The target was a DUF3802 family protein from Bacillaceae, with this sequence: MSGSITEAQQRFITRYSDLLKELEDVLAYVSECYIKDDTDIGDRLLRDVMAGILPYDPENMTIVSIFGDDPEALEVLGHFHDAALQAAQVEKLEDTGERMHLLHEILLACYKEWYTVVTRKKADLKTSAES

The starting binder was a nanobody, numbered here sequentially along its chain: QVQLQESGGGLVQPGGSLRLSCTASESISGFLFIGWYRQISGKERELVARILTPGDPIDYSDSVKGRFTITRDNTKNTVYLQMNSLKRGDTAVYYCNALSIGDGFLETIWGQGTQVTVSS

Computed backbone of the complex, before any changes:
């Protein structure tokens, strides 16, 4: 019974970790779009990707099942989620400088902290399942 | 649910060539990325090559640049990886991978993998 719940958590955290790893690559591409003045492409991609990541929030039932007893992790996720909300509205910004600041100083900074939390939890869940 | 089906793996001598195919069960127009990763035995999966959907830029790992070419055929919902000048270090399971927005969720999609073995 409890092993089945742990297996579901392990499957989710593995897929979610892979998703976050690919997200980093998408954000790097968005940055290249802004560097090359392909602003419309960068904005569309960032908006769409952020809209797709937003449902993985601190109230998501699977997230709560994994992180619910770790308020520090949920706080880090909350910061990332708030950054993603800002990024989903990137089209409202006036210029490339504001876009690059949002992307690098806000979104990527919060992403890195959250990714570290996720990979640590992935390792912890793997260790707990091995007995 | 979108599925990815790989084919074209096999055994080849060093210096030889192979062409991998990845066919999606539905239109690939909703994919943000589609491409190839590989897993060398005992290591984590690593990027080989991928195509981003807006603008179709191509991203190659440094270890395969100049030897591998990724292409897409939108009419067949298929992505190809042409692998030339193969080396023993290219031996791995090759996975097709896509990033899509499903029903409002960002999701990764993985194929089953196809073995490529470079050996004399």
């Amino acid at each position: 019974m409890s092993g089945s719940i742990t297996e579901a958590q392990q499957r989710f955290i593995t897929r979610y970790s892979d998703l976050l790893k690919e997200l980093e690559d998408v954000l790097a591409y968005v940055s290249e779009c802004y560097i090359k003045d392909d602003t419309d492409i960068g904005d569309r991609l960032l908006r769409d990707v952020m809209a797709g990541i937003l449902p993985y929030d601190p109230e998501n039932m699977t997230i709560v099942s994994i992180f619910g007893d770790d308020p520090e992790a949920l706080e880090v996720l909350g910061h990332f989620h708030d950054a993603a909300l800002q990024a989903a509205q990137v089209e409202k910004l006036e210029d490339t400088g504001e876009r690059m600041h949002l992307l690098h100083e806000i979104l990527l900074a919060c992403y890195k902290e959250w990714y570290t939390v996720v990979t640590r939890k992935k390792a912890d869940l793997k260790t707990s399942a091995e007995s | 649910q979108v599925q990815l089906q790989e084919s074209g793996g096999g055994l080849v001598q060093p210096g030889g060539s192979l062409r991998l195919s990845c066919t999606a069960s539905e239109s690939i127009s909703g994919f943000l990325f589609i491409g190839w990763y590989r897993q060398i035995s005992g290591k984590e999966r690593e990027l080989v090559a991928r195509i981003l959907t807006p603008g179709d830029p191509i991203d190659y790992s440094d270890s395969v640049k100049g030897r591998f070419t990724i292409t897409r055929d939108n009419t067949k919902n298929t992505v190809y990886l042409q692998m030339n000048s193969l080396k023993r270090g290219d031996t791995a399971v090759y996975y097709c991978n896509a990033l899509s927005i499903g029903d409002g969720f960002l999701e990764t999609i993985w194929g089953q993998g196809t073995q490529v073995t470079v050996s004399s």

All structures and binding effects described here were computed predictions, not experimental findings.

The first design changed Phe105 to Asn in the binder's CDR3 loop, where the phenyl ring had rested against the target's Pro55 and Tyr56. Carrying this replacement, the binder was predicted to attach far less firmly, so the starting sequence remained the incumbent, the best design so far. No reliable bound arrangement emerged. A small polar amide was probably a poor partner for the rings of that target loop.

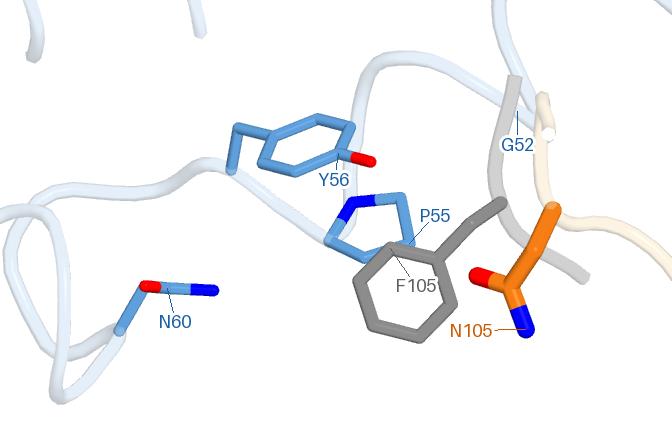
Phe105 to Asn, with the old side chain gray, the new one orange, and the target's Gly52, Pro55, Tyr56 and Asn60 blue. In every panel, a dashed line is a polar contact in that particular model; the text counts only contacts that most of the models share.

The next design combined Ile101 to Leu with Leu106 to Met, both in CDR3. Ile101 had lain against the target's Asp48. Leu106 had touched the target's Leu19 and Gly52, with backbone hydrogen bonds to Gly52 and Tyr56. The pair was computed to be unfavorable for binding and was dropped. Leu101 still met Asp48, and Met106 kept the old contacts while reaching the target's Leu23 and Val49, but the binder's Thr108 lost touch with Leu19. The longer methionine may have crowded its neighbor, although neither replacement could be blamed alone.

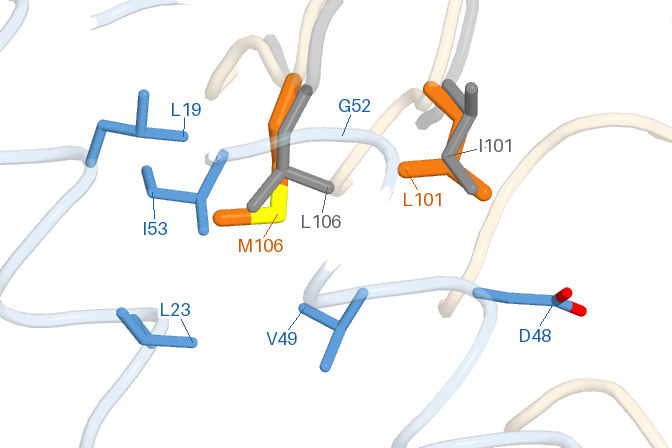
Ile101 to Leu and Leu106 to Met, among the target's Leu19, Leu23, Asp48, Val49 and Gly52.

Then came Leu99 to Arg, at a CDR3 position that had only brushed the target's Leu19, Glu22 and Val26. The arginine form was predicted to grip far less tightly, and the incumbent stayed. It could not be placed on the target with confidence. Despite the nearby glutamate, a long charged side chain probably fitted badly against this partly nonpolar helix face.

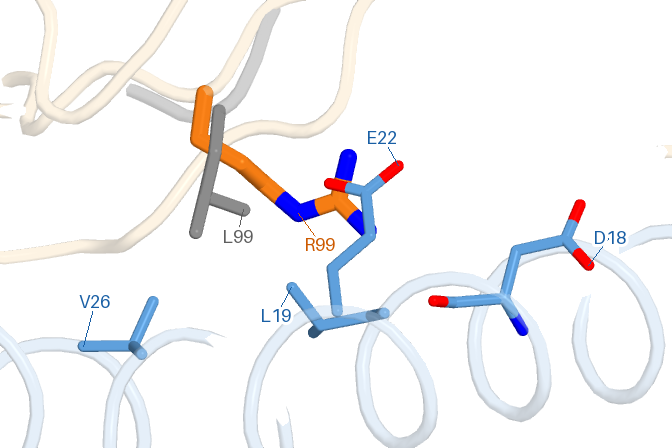
Leu99 to Arg, overlaid on the earlier pose beside the target's Asp18, Leu19, Glu22 and Val26.

Further along CDR3, Gly104 to Phe altered a residue that had grazed the target's Ala51, Gly52 and Pro55. The prediction flagged a possible large loss of affinity, and the replacement was discarded. There was no trustworthy complex to inspect, but the loop may have needed glycine's small size or its unusual backbone freedom.

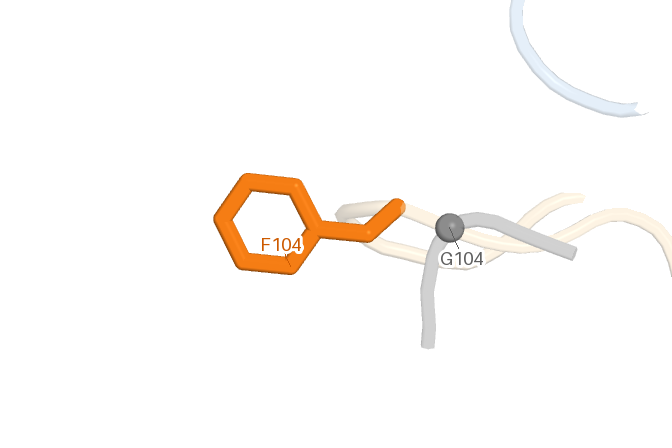
Gly104 to Phe, overlaid on the earlier pose, with no target residue near enough to draw.

In CDR2, the next design changed Pro54 to Leu. The proline had made a backbone hydrogen bond to the target's Tyr29. With leucine there, the binder was expected to attach more firmly, and this became the incumbent. Leu54 lacked that bond and only skimmed the target's Arg44 and Asp48, while the binder's Thr108 gained a hydrogen bond to the target's Glu22. Such light local contact hardly explained the gain. Perhaps removing the rigid proline let the binder settle differently.

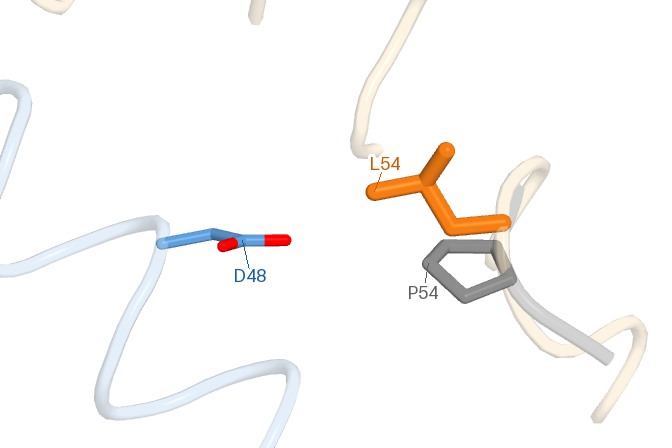
Pro54 to Leu near the target's Asp48, with the old binder overlaid on the new pose.

On that background, Phe33 to Leu in CDR1 came together with Leu52 to Trp in CDR2. Phe33 had pressed on the target's Val26 and Leu45, and Leu52 on its Tyr29. The combination was modelled as favorable for binding, and both replacements were carried forward. Trp52 spread across the target's Asp25, Val26 and Tyr29, Leu33 just reached its Glu22, and the binder's Leu54 formed a backbone hydrogen bond to Tyr29. Shrinking one side chain may have made room for the broad indole to cover the helix, but their contributions were not separated.

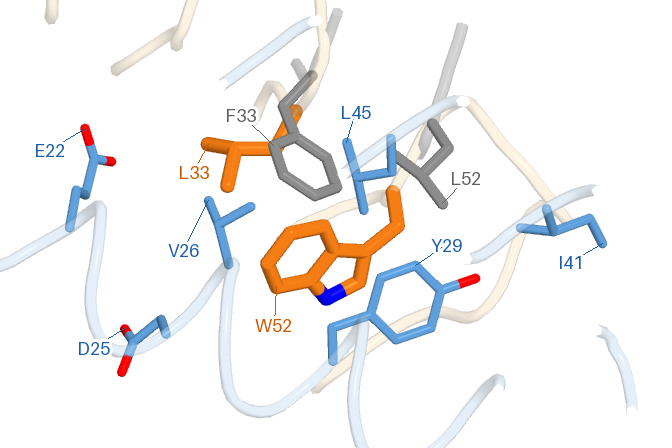
Phe33 to Leu and Leu52 to Trp, with the target's Glu22, Asp25, Val26, Tyr29 and Leu45.

Back in CDR3, Phe105 to Pro replaced the ring that sat against the target's Pro55 and Tyr56. The proline form was predicted to hold the target less tightly and was set aside. Pro105 met the same partners, yet the binder's Leu54 lost its packing against the target's Arg44. Proline's backbone constraint might have shifted how the whole binder sat.

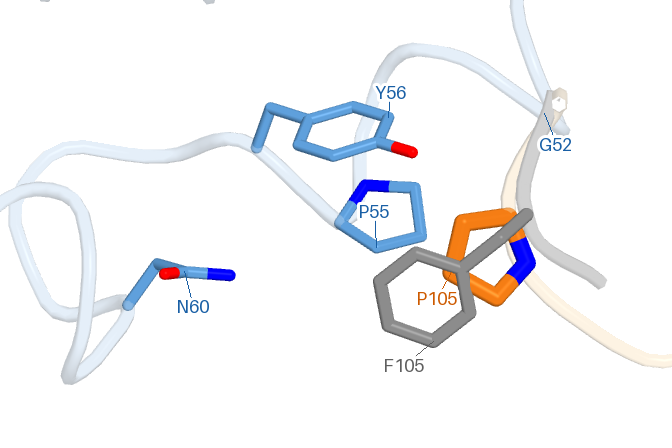
Phe105 to Pro, facing the target's Gly52, Pro55, Tyr56 and Asn60.

Another design changed Phe105 to Val, again at the contact with the target's Pro55 and Tyr56. The calculation suggested little or no change in affinity, and the incumbent kept its phenylalanine. Valine leaned on those same residues, which implied that a smaller nonpolar side chain could serve here without an aromatic ring.

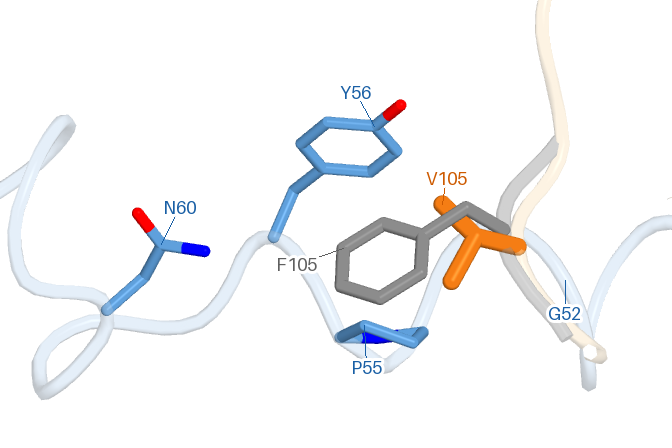
Phe105 to Val, facing the target's Gly52, Pro55, Tyr56 and Asn60.

Next door, Leu106 to Glu changed the residue that nestled against the target's Leu19 and Gly52 and made backbone hydrogen bonds to Gly52 and Tyr56. Carrying glutamate, the binder was predicted to attach much less firmly, so leucine stayed. No dependable binding geometry was found. Burying a carboxylate in this largely nonpolar spot would probably have stripped away its water with little in return.

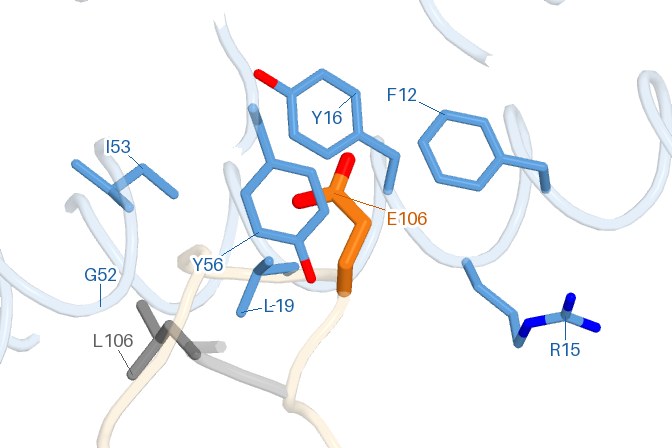
Leu106 to Glu, overlaid on the earlier pose near the target's Phe12, Arg15, Tyr16, Leu19, Gly52 and Tyr56.

Leu106 to Arg put the opposite charge in place of the same leucine, with its packing on the target's Leu19 and Gly52 and its backbone bonds. This was computed to be strongly unfavorable for binding and was not kept. The binder's placement was again uncertain. With both charges faring badly, the likeliest reading was that the site preferred an uncharged, hydrophobic occupant.

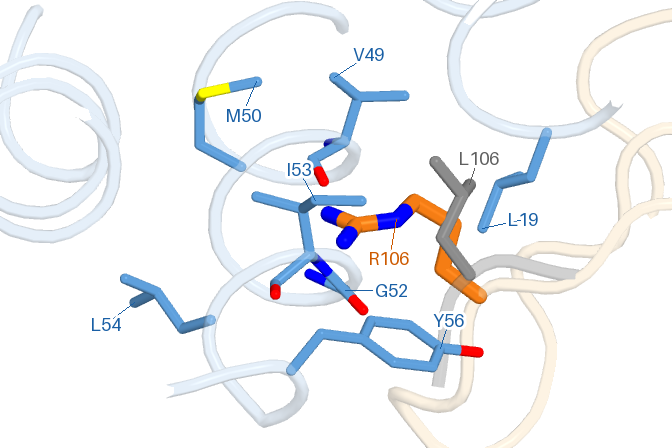
Leu106 to Arg, overlaid on the earlier pose near the target's Leu19, Val49, Gly52, Ile53 and Tyr56.

In CDR1, Leu32 to Phe replaced a side chain in only faint contact with the target's Leu45 and Val49. The phenylalanine form was predicted to grip more tightly and became the incumbent. Its ring packed against Leu45, Asp48 and Val49, apparently spanning a gap that leucine had left. That seemed to outweigh losses elsewhere, as the binder's Ile101 eased off Asp48 and its Thr108 came away from the target's Asp18 and Leu19.

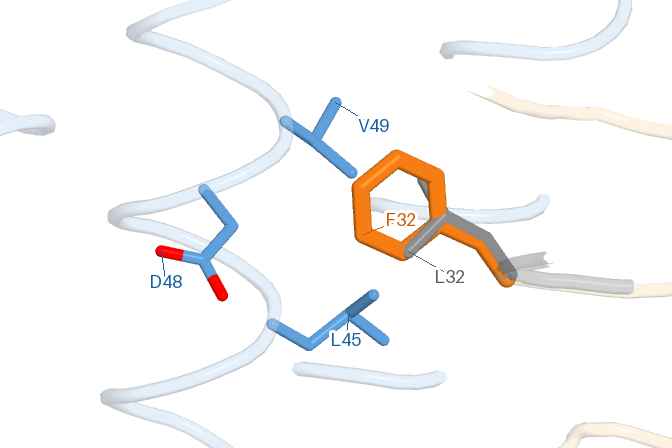
Leu32 to Phe, beside the target's Leu45, Asp48 and Val49.

Phe105 to Pro was then tried on this incumbent, where the phenylalanine still lay on the target's Pro55 and Tyr56. The prediction pointed to a large drop in affinity, and Phe105 was retained. Proline again preserved the local contacts, but the binder's neighboring Leu106 no longer reached the target's Val49. A stiffened loop could have displaced that leucine, though the contacts did little to explain so large an effect.

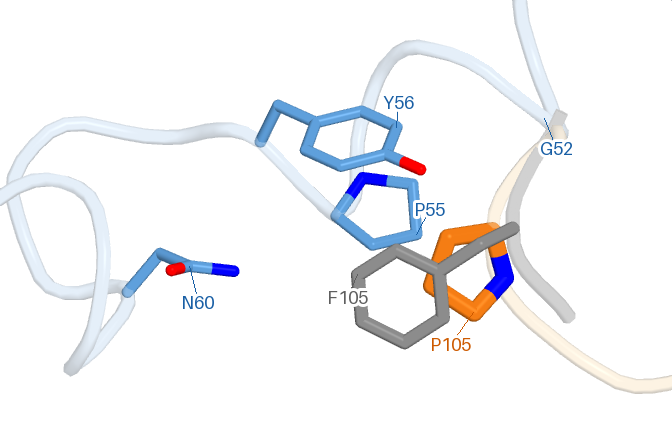
Phe105 to Pro, shown with the target's Gly52, Pro55, Tyr56 and Asn60.

The following design changed Ser100 to Leu, at a CDR3 position with no consistent contact with the target. Bearing this replacement, the binder was expected to attach far less firmly, and the incumbent stood. No convincing complex was available to show why. The small polar serine may have supported the loop's shape in a way that bulky leucine could not.

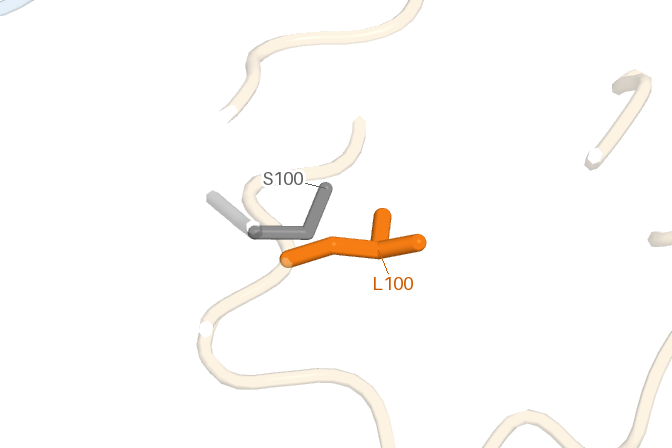
Ser100 to Leu, with no target residue near enough to draw.

Pro57 to Ser changed a CDR2 residue that had rested on the target's Tyr29. It was predicted to favor binding and joined the incumbent. Ser57 formed a hydrogen bond to Tyr29, while the binder's Leu54 gave up its backbone bond to that tyrosine, and its Thr108 returned to the target's Asp18 and Leu19. The gain might have come from the new polar contact, a more relaxed loop, or both.

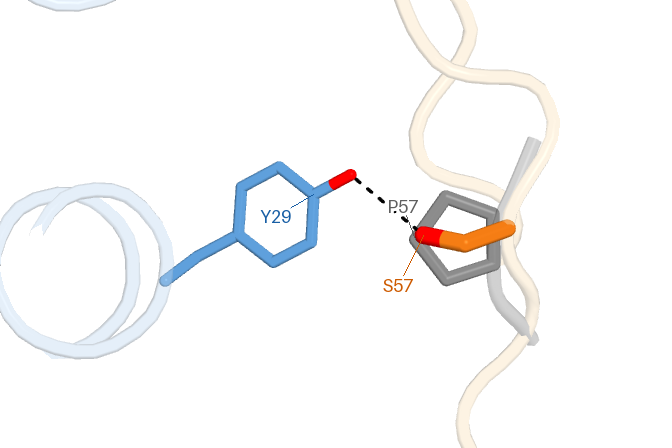
Pro57 to Ser, beside the target's Tyr29.

Ile101 to Thr was then paired with Phe105 to Pro. Ile101 had lightly touched the target's Asp48 and Gly52, and Phe105 had covered its Pro55 and Tyr56. This form was modelled as gripping about as tightly as the incumbent and was not adopted. Thr101 grazed Gly52, Pro105 kept the phenylalanine's partners, and the binder's Leu106 again lost the target's Val49. The contacts did not reveal why proline was tolerated this time. Either Thr101 or the recently added Ser57 could have mattered.

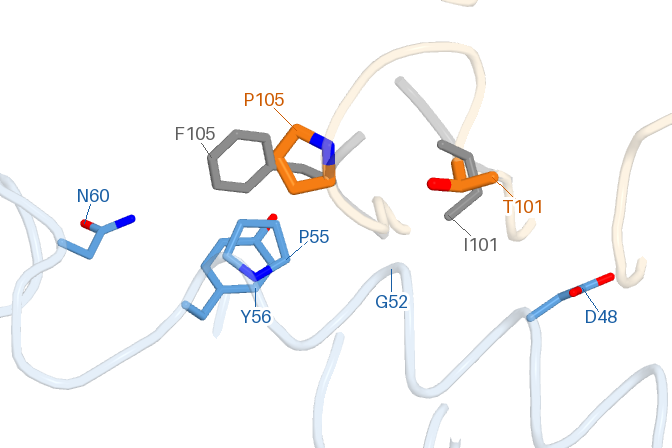
Ile101 to Thr and Phe105 to Pro, with the target's Asp48, Gly52, Pro55, Tyr56 and Asn60.

In CDR2, Ser57 to Lys replaced the serine that hydrogen-bonded to the target's Tyr29. The forecast was for roughly unchanged affinity, so serine stayed. Lys57 lay along the target's Tyr29 and Glu32 and formed a salt bridge with the glutamate. The binder's Leu54 regained its backbone bond to Tyr29 and its Leu106 reached the target's Ile53, but its Leu99 and Thr108 lost packing on the target's Glu22 and Asp18, respectively. These changes may have cancelled out, and salt bridges exposed to water often add little.

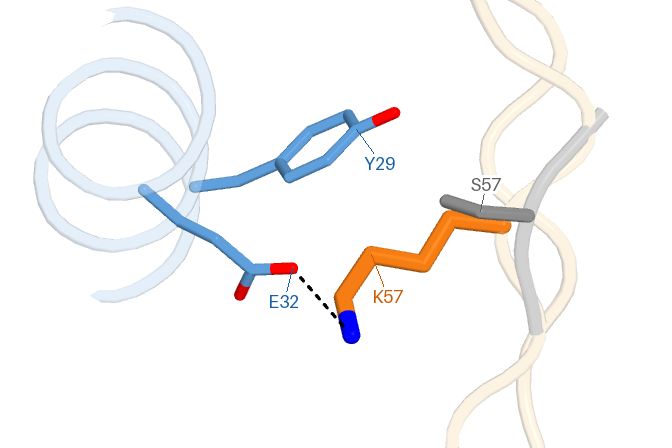
Ser57 to Lys, beside the target's Tyr29 and Glu32.

The best design overall therefore carried Leu32 to Phe, Phe33 to Leu, Leu52 to Trp, Pro54 to Leu and Pro57 to Ser. It had a confidently modelled interface and was predicted to bind far better than the starting nanobody.

Its sequence was: QVQLQESGGGLVQPGGSLRLSCTASESISGFFLIGWYRQISGKERELVARIWTLGDSIDYSDSVKGRFTITRDNTKNTVYLQMNSLKRGDTAVYYCNALSIGDGFLETIWGQGTQVTVSS

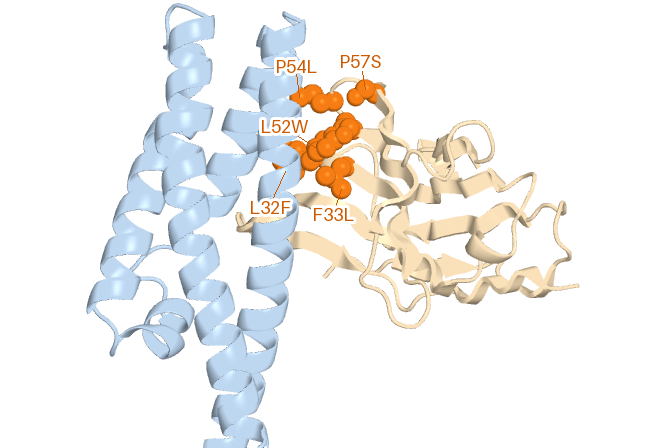
The whole final complex, with the target pale blue, the binder pale orange, and side chains that differ from the start as orange spheres.

What the predictions favored in CDR1 and CDR2 was aromatic cover for the target's helices. The binder's Phe32 lay on Leu45, Asp48 and Val49, and its Trp52, introduced together with the smaller Leu33, lay on Asp25, Val26, Tyr29 and Leu45. Leucine was preferred to proline at binder position 54, as was serine at 57, where lysine did about equally well. Polar partners met the target's acidic residues: the binder's Tyr37 and Arg50 engaged Asp25, and its Asn97 and Thr108 engaged Glu22, although those binder positions were never varied.

In CDR3, the predictions favored leucine at 106, with its side chain against the target's Leu19, Val49 and Gly52 and backbone hydrogen bonds to Gly52 and Tyr56. At 105 they favored a nonpolar residue, phenylalanine or valine, against the target's Pro55 and Tyr56. They argued against asparagine at 105, and against proline there in most of the backgrounds tried. They also argued against charge at 106, arginine at 99, and bulky replacements for Ser100 or Gly104, even though those small residues made little or no contact with the target.